# Fitting a nanobody to a bacterial plasmid stabilization protein

The starting design is a nanobody, a single antibody domain of 118 residues, and it has no well-defined place to sit on its target, a bacterial plasmid stabilization protein. All structures and binding effects here are model predictions, so experiments might tell a different story.

The target's sequence: MKSIRFLSIASQELIDAATYYDEQAQGLGEKFLNRVQSAVAQLEVQPEVWPLINSNIHRMLIRQFPFALLYRIEENEVIVLAVMHLKREPKYWVNRCQ

The starting nanobody: EVQLVESGGGLVQAGGSLRLSCAASGSGFEFILSRWYRQAPGKQRELVASILSNGKTKYVDSVKGRFTISRDNAENTLYLQMNSLKPEDTAVYYCWDWLFRGRPGYYWGQGTQVTVSS

Computed backbone of the complex, before any changes:
Amino acid sequence: MKSIRFLSIASQELIDAATYYDEQAQGLGEKFLNRVQSAVAQLEVQPEVWPLINSNIHRMLIRQFPFALLYRIEENEVIVLAVMHLKREPKYWVNRCQ
Amino acid sequence: EVQLVESGGGLVQAGGSLRLSCAASGSGFEFILSRWYRQAPGKQRELVASILSNGKTKYVDSVKGRFTISRDNAENTLYLQMNSLKPEDTAVYYCWDWLFRGRPGYYWGQGTQVTVSS
Repeated sequence: MKSIRFLSIASQELIDAATYYDEQAQGLGEKFLNRVQSAVAQLEVQPEVWPLINSNIHRMLIRQFPFALLYRIEENEVIVLAVMHLKREPKYWVNRCQ
Repeated sequence: EVQLVESGGGLVQAGGSLRLSCAASGSGFEFILSRWYRQAPGKQRELVASILSNGKTKYVDSVKGRFTISRDNAENTLYLQMNSLKPEDTAVYYCWDWLFRGRPGYYWGQGTQVTVSS
């Protein structure tokens, strides 16, 4: 299993999204966080199975929410670069880890 | 590992007050969403109150105006101030934290007993 690490800006995106959903309906932020945790667990086991969107960045869609995890696989860890809303500008994240 | 430890429970007469604490052990974590749940004998665990990292709170209707959830980030401690207690508030109270320490995770406390006598 590989360890998972979020960039601080990706962590903030996660917090912002969860806060938004909890403001919309009781329990919705928790539901979103549960889906993210399920996705992270799958990345720990087999991060290679989700599609590449360029030479080295993968995208994993979050079930039932319009978000994706964008991540890079390193030798000993998976680095999550973004918790991206699918309607956001497609390449807004490209300068986060070059 | 993060461990959550509740304290402050006990026996109190109806109309009284208690303040529950939930201390998180360890360091290097950032709280996202925290909650208090309670479970009366023979019943399912129910949500009581929640607080987001931005300070926004929500309460179940049965405790609004009587209970206040808060957090002291410097002490990594979640609180529940319970006023105007009723026998119906008798339960084991659990804290629950969704927090970030390199990665997101959920943690439950072990519970503290609150007993309200009439």

Residues are numbered sequentially along each chain, without an antibody numbering scheme. The nanobody's binding loops are CDR1, CDR2 and CDR3. Each candidate makes substitutions in the best design so far, the current lead, and is compared with it.

## CDR1, CDR3 and the helix around target Gln37

The first candidate changes asparagine 54 to lysine in CDR2, with tryptophan 98 to phenylalanine and tyrosine 106 to aspartate in CDR3. After these substitutions, the predicted affinity is higher, and the candidate becomes the current lead.

The nanobody now settles into a definite position. Its Lys54 forms a salt bridge, a pairing of opposite charges, with target Asp16. Phe98 rests against target Leu33 and Gln37, and Asp106 hydrogen-bonds to that same glutamine. Trimming two bulky aromatic residues may help CDR3 fit against the helix, though no single substitution can take the credit.

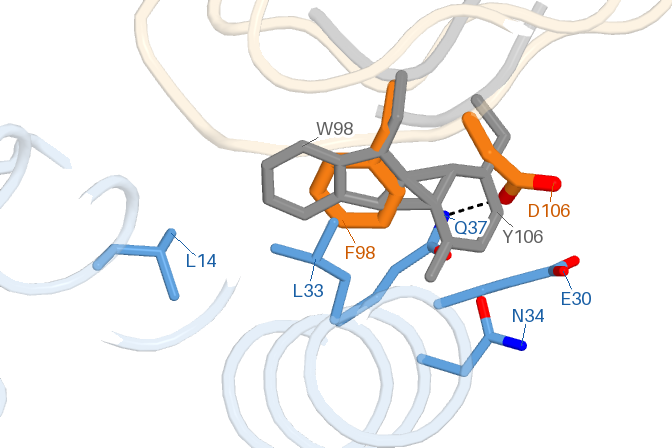
Tryptophan 98 to phenylalanine and tyrosine 106 to aspartate near target Leu33, Asn34 and Gln37, with old side chains in gray, new ones in orange and target residues in blue. These views use one predicted model apiece and draw its polar contacts as dashes; the text follows the consensus of the predictions, so the two can differ.

Next come arginine 35 to histidine in CDR1, with phenylalanine 98 to leucine and glycine 102 to tyrosine in CDR3. Swapped into the current lead, they severely impair predicted binding. In the lead, binder Arg35 lies against target Glu30 and forms a salt bridge with it, Phe98 covers part of the same helix, and Gly102 only grazes the target strand from Ile4 to Phe6. The candidate has no reliable placement, and any of its changes could be responsible.

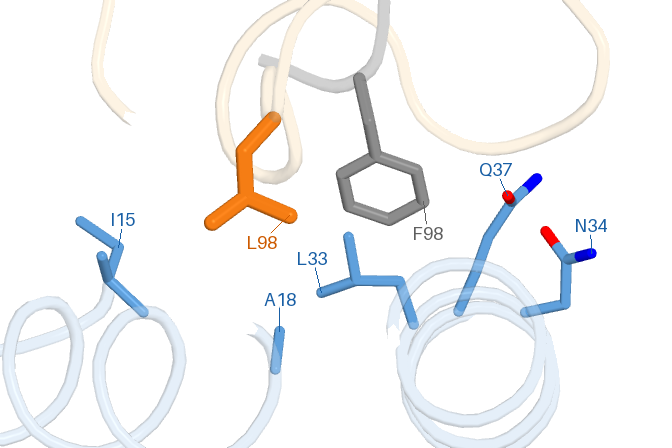
Phenylalanine 98 to leucine, beside target Leu33, Asn34 and Gln37.

The binder is then changed at one site, aspartate 106 to asparagine. What follows is weaker predicted binding. Asp106 hydrogen-bonds to target Gln37, and asparagine, nearly identical in shape, could in principle do so too. Yet the binding position becomes uncertain, which suggests that the charged carboxylate, a stronger hydrogen-bond acceptor, matters here.

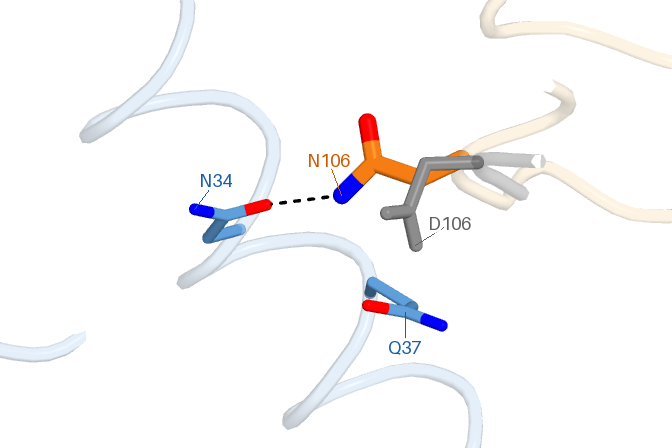
Aspartate 106 to asparagine, with target Asn34 and Gln37.

After arginine 35 to histidine on its own, the computed affinity is far lower. Histidine is shorter than arginine and mostly uncharged at neutral pH, so it probably cannot replace the salt bridge to target Glu30. This substitution is enough to unsettle the complex without the CDR3 changes that accompanied it earlier.

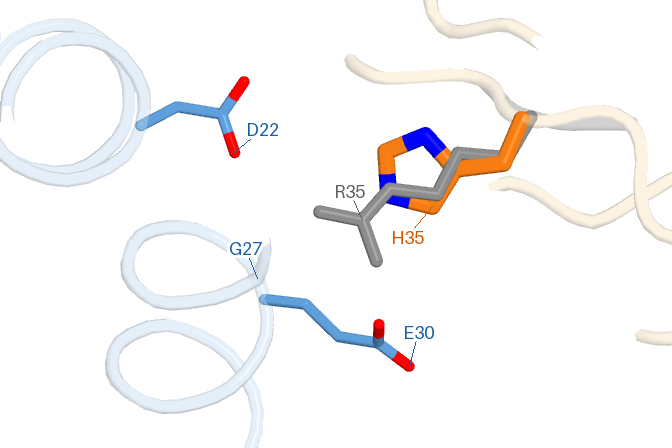
Arginine 35 to histidine, with the variant laid onto the earlier design's pose near target Asp22, Gly27 and Glu30.

Placed alone in the current lead, phenylalanine 98 to isoleucine sharply reduces modelled binding. The flat ring that meets target Leu33 and Gln37 gives way to a smaller, branched side chain, and no clear binding position remains. Both residues are hydrophobic, so size and shape seem to count as well.

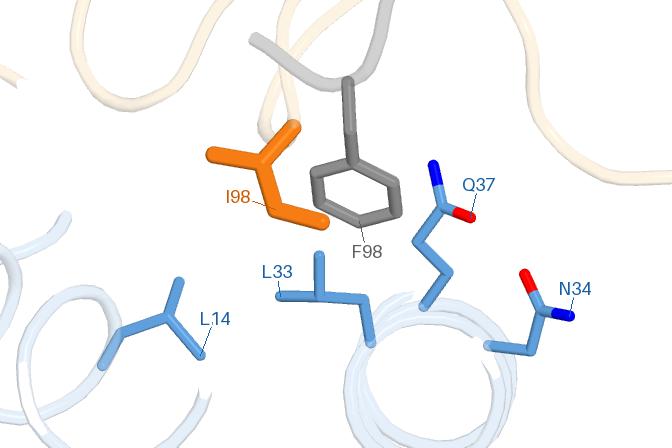
Phenylalanine 98 to isoleucine, near target Leu14, Leu33 and Gln37.

## The loops across the wider target surface

Another candidate combines leucine 33 to histidine in CDR1 with glycine 102 to glutamine and arginine 103 to asparagine in CDR3. The predicted result is a large loss of binding. The binder's Leu33 normally nestles against the target's Glu30 and Leu33, while Arg103 lies along target Val40 and pairs with Glu44. Giving up both nonpolar packing and a charge pair may be why this nanobody finds no settled position.

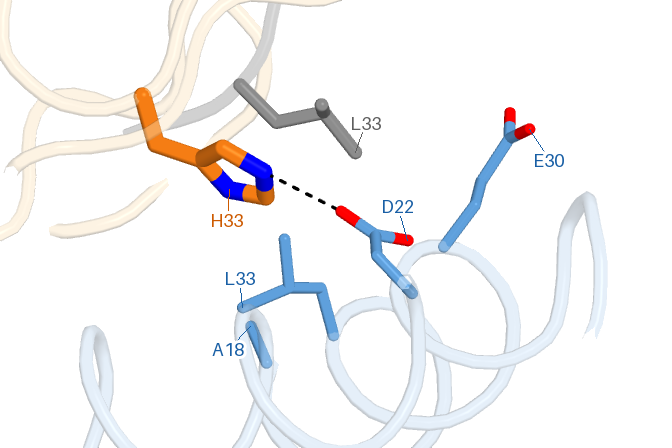
Binder leucine 33 to histidine, among target Ala18, Asp22, Glu30 and Leu33.

After lysine 58 to glutamine in CDR2, plus phenylalanine 100 to leucine and glycine 102 to aspartate in CDR3, the expected affinity is lower. Glutamine cannot keep Lys58's salt bridge to target Asp22, and leucine replaces a ring that touches target Phe6 and Ser11. Aspartate also adds a charge near the target strand. With the placement now uncertain, these effects cannot be separated.

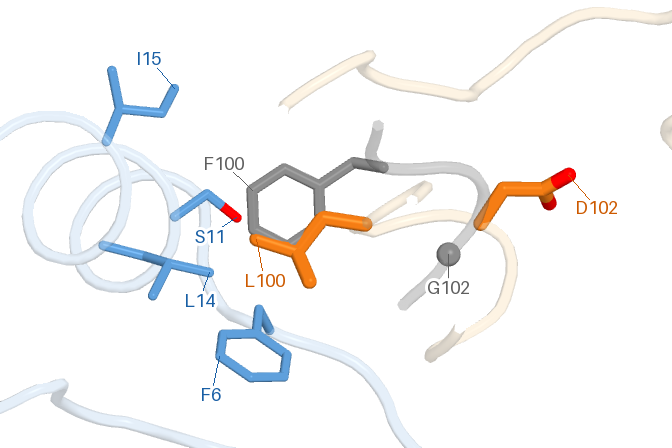
Phenylalanine 100 to leucine and glycine 102 to aspartate, near target Phe6, Ser11 and Leu14.

Introduced together, isoleucine 32 to leucine, phenylalanine 98 to leucine and aspartate 106 to tyrosine impair predicted binding. In the lead, CDR1's Ile32 sits on a hydrophobic patch formed by target Leu14, Ile15 and Leu33. The candidate reshapes that side chain while removing both the ring and the carboxylate that meet target Gln37, and it docks in no convincing way.

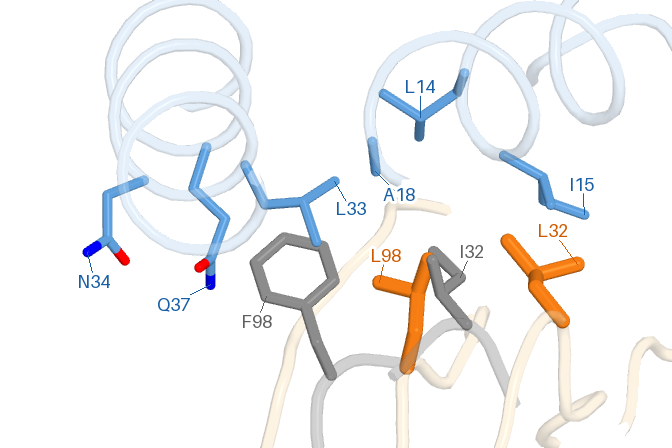
Isoleucine 32 to leucine and phenylalanine 98 to leucine, with target Leu14, Ile15, Leu33 and Gln37.

CDR3 next receives tryptophan 96 to tyrosine, phenylalanine 98 to tyrosine and phenylalanine 100 to methionine. What follows is a drop in modelled binding. Trp96 only brushes target Glu30, whereas both phenylalanines lie against the target, making them the likelier suspects. A hydroxyl at position 98 may be awkward beside target Leu33, but the candidate offers no dependable structure to confirm it.

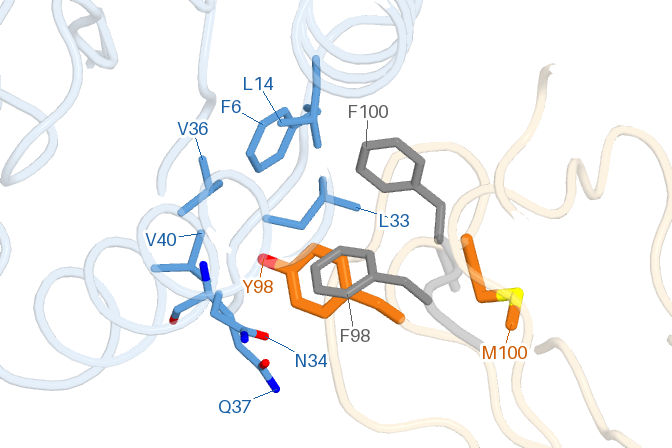
Phenylalanine 98 to tyrosine and phenylalanine 100 to methionine, near target Phe6, Leu14, Leu33 and Gln37.

After phenylalanine 98 to isoleucine, arginine 103 to valine and glycine 105 to alanine, the predicted affinity is lower. Valine cannot reproduce Arg103's salt bridge to target Glu44, and alanine adds a methyl group where Gly105 skims target Gln37. The placement is again unresolved. The loss is milder than with isoleucine 98 alone, which the contacts do not explain.

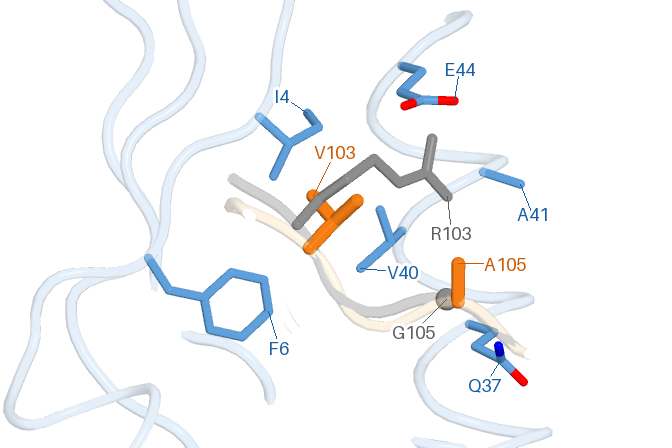
Arginine 103 to valine and glycine 105 to alanine, with target Gln37, Val40 and Glu44.

Swapped into the current lead, glutamate 30 to aspartate, leucine 52 to arginine and phenylalanine 98 to leucine greatly weaken computed binding. The binder's Glu30, in CDR1, hardly reaches target Ile15, but CDR2's Leu52 leans on target Thr19. A long, charged arginine there, together with the missing ring at 98, could account for the lack of a defined complex.

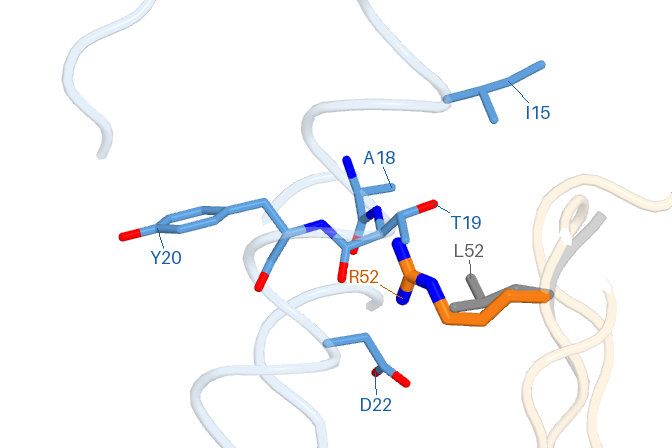
Leucine 52 to arginine, with the variant laid onto the earlier design's pose near target Ile15, Thr19 and Asp22.

## The CDR3 tip and the target strand

The binder is changed by phenylalanine 100 to isoleucine alone. The result is stronger predicted binding, and this becomes the current lead. Where the ring touches target Phe6 and Ser11, isoleucine meets Ser11 and Leu14, and binder Arg103 gains contact with target Ile4. The compact side chain may tuck in better against the helix, letting the loop approach the strand. The same exchange is costly at position 98, so its value depends on the surface it faces.

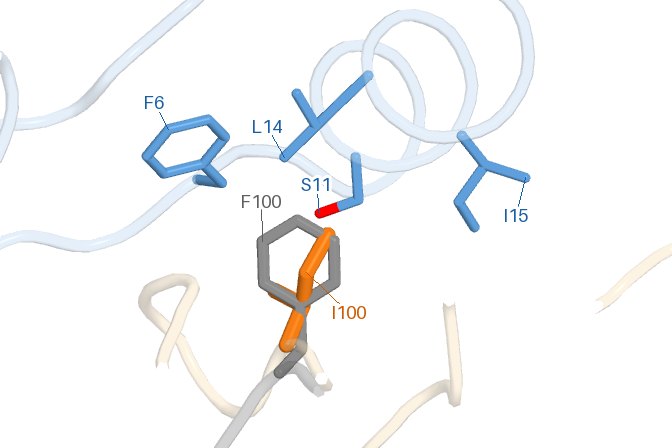
Phenylalanine 100 to isoleucine, among target Phe6, Ser11, Leu14 and Ile15.

After serine 53 to valine and lysine 54 back to asparagine in CDR2, with proline 104 to alanine in CDR3, the predicted affinity is far higher. All three carry forward.

Ser53 only grazes target Ile15 and Thr19, whereas Val53 makes a hydrophobic contact with Ile15. Position 54 exchanges its salt bridge to target Asp16 and its contact with Thr19 for a hydrogen bond to Asp22. Pro104 lies on target Phe6, Leu14 and Val40, while Ala104 sits against Ile4 and Phe6 and hydrogen-bonds to Ile4, backbone to backbone. Proline lacks a backbone NH and restricts a loop's shape, so replacing it plausibly allows this pairing.

The whole nanobody shifts too. Arg35 gains a hydrogen bond to target Asn34, Lys58 a salt bridge to target Glu30, and Phe98 a contact with target Val36. CDR1 gives up some packing, including that of Ile32 on target Leu14. The gain belongs to the three substitutions as a group.

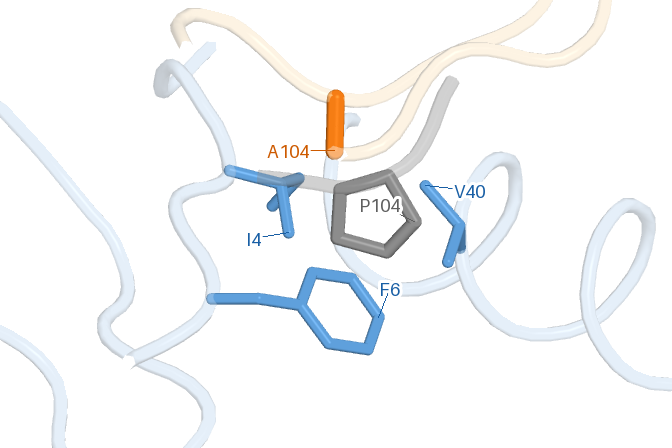
Proline 104 to alanine, with the old binder laid onto the new pose beside target Ile4, Phe6 and Val40.

Introduced into this lead, arginine 101 to glycine boosts modelled binding and is kept. Neither residue holds a steady contact with the target, so the contacts give no explanation. Glycine's flexibility may ease the turn in CDR3.

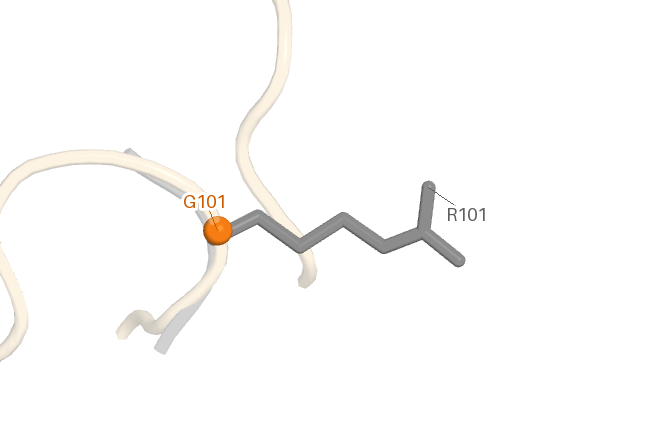
Arginine 101 to glycine, with no target residue close enough to be drawn.

## CDR2 and the target's helical face

The next candidate carries leucine 52 to glycine and phenylalanine 98 to serine. What follows is a steep fall in predicted binding. In the current lead, Leu52 lies across target Asp22, Gly29 and Glu30, and Phe98 across target Val36, Gln37 and Val40. The small replacements probably leave both surfaces uncovered, and the nanobody loses its defined position.

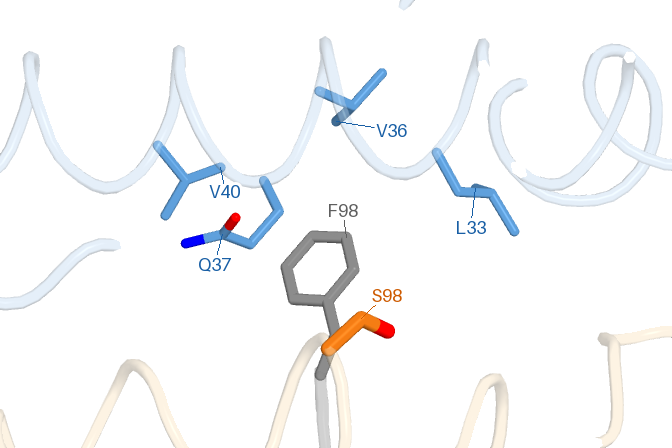
Phenylalanine 98 to serine, with the variant laid onto the earlier design's pose near target Val36, Gln37 and Val40.

After serine 50 to proline and phenylalanine 98 to isoleucine, the computed affinity is much lower. Binder Ser50 hydrogen-bonds to target Glu30, while proline makes no lasting contact and may strain the backbone. Ile98 does touch target Leu14, Leu33, Val36 and Gln37, but it leaves Val40 and the nanobody sits differently. Finding new neighbors does not guarantee a better fit.

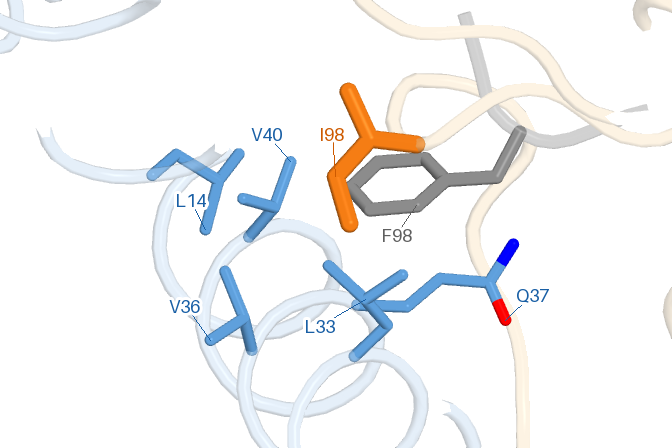
Phenylalanine 98 to isoleucine, with target Leu14, Leu33, Val36, Gln37 and Val40.

On its own in the current lead, leucine 52 to glutamate badly impairs predicted binding. Leucine lies against the acidic target residues Asp22 and Glu30, which would likely repel another negative charge. Glu52 ends up against target Ile15 as the nanobody shifts. Although Phe98 picks up target Leu33, binder Leu33 loses its contacts with target Glu30 and Leu33, and Arg35 loses its hydrogen bond to target Asn34.

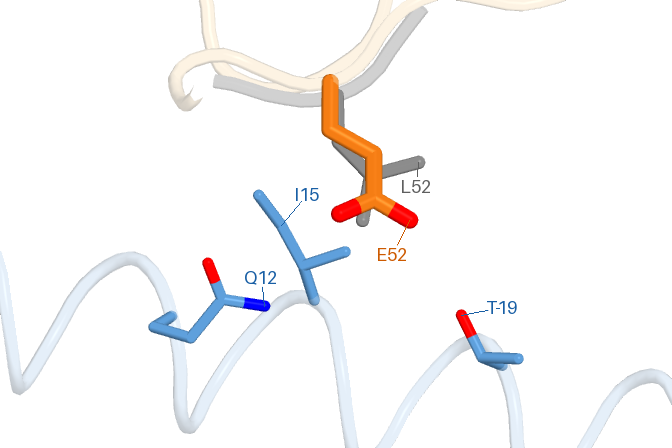
Leucine 52 to glutamate, with the old binder laid onto the new pose near target Gln12, Ile15 and Thr19.

The binder is changed by leucine 52 to valine, asparagine 54 to serine and tryptophan 96 to arginine. There is little net effect on predicted binding, and the current lead stays. Val52 retains only the contact with target Glu30, Ser54 still hydrogen-bonds to target Asp22 and also presses against it, and Arg96 mostly gives up tryptophan's contact with target Gln37. Binder Arg35 gains a hydrogen bond to that glutamine but loses its salt bridge to target Glu30, as Lys56 does with target Asp22. Gains and losses may roughly cancel.

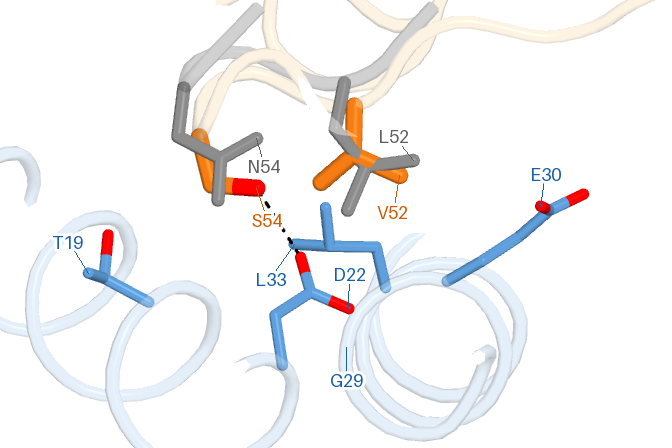
Leucine 52 to valine and asparagine 54 to serine, near target Asp22, Gly29 and Glu30.

After lysine 56 to arginine in CDR2 and glycine 102 to valine in CDR3, the predicted affinity is higher, and both are kept. Arg56 preserves the salt bridge to target Asp22 and adds packing against it, as suits arginine's broad, flat tip. Val102, like glycine, only skims target Ile4 and Arg5. Beside it, Gly101 gains a backbone hydrogen bond with target Phe6, while Arg103 loses contact with target Ser3. Valine favors an extended backbone and may help the loop follow the strand, though either substitution could supply the gain.

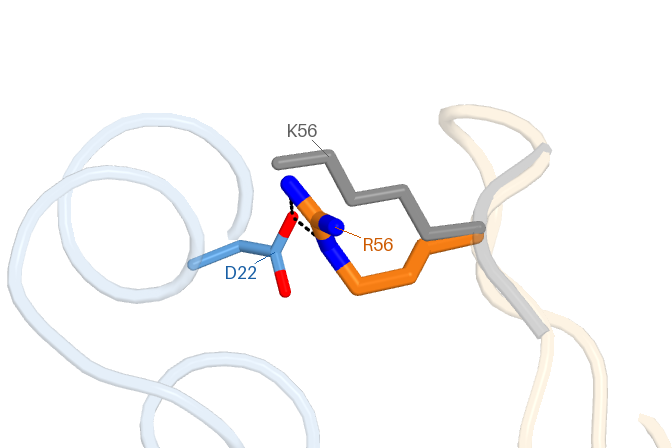
Lysine 56 to arginine, beside target Asp22.

## The interface as a whole

That candidate is the best design overall, with a confidently modelled interface and far better predicted binding than the start. It differs from the starting nanobody at Val53, Arg56, Phe98, Ile100, Gly101, Val102, Ala104 and Asp106.

Its sequence: EVQLVESGGGLVQAGGSLRLSCAASGSGFEFILSRWYRQAPGKQRELVASILVNGRTKYVDSVKGRFTISRDNAENTLYLQMNSLKPEDTAVYYCWDFLIGVRAGDYWGQGTQVTVSS

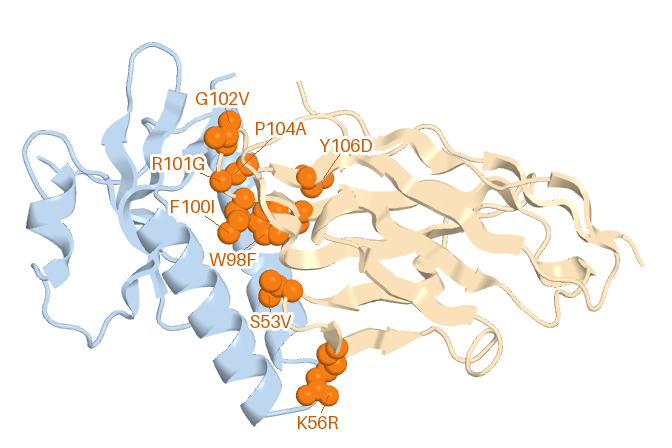
The whole final complex, with the target in pale blue, the binder in pale orange and side chains that differ from the start as orange spheres.

The predictions favor a binder that meets the target's acidic residues with positive charges and hydrogen-bond donors. Binder Arg35, Lys58 and Ser50 engage target Glu30, while Arg56 and Asn54 engage target Asp22. Between them, position 52 suits a nonpolar side chain such as leucine, with valine tolerated in one combination.

Along the helices, they favor hydrophobic residues of particular shapes: binder Ile32 and Val53 on target Ile15, binder Leu33 on the target's Leu33, phenylalanine at 98 over target Val36, Gln37 and Val40, and isoleucine at 100 among target Phe6, Ser11 and Leu14. Aspartate at 106 supplies a hydrogen bond to target Gln37. At the strand, they favor a CDR3 that can pair through its backbone, with Gly101 bonding to target Phe6, and Arg103 and Ala104 to target Ile4.

The clearest things to avoid, each predicted to be harmful by itself, are histidine at 35, glutamate at 52, isoleucine at 98 and asparagine at 106. Every candidate that replaces Phe98 fares worse, and proline looks unfavorable at 50 and 104, though the evidence on proline comes only from combined substitutions.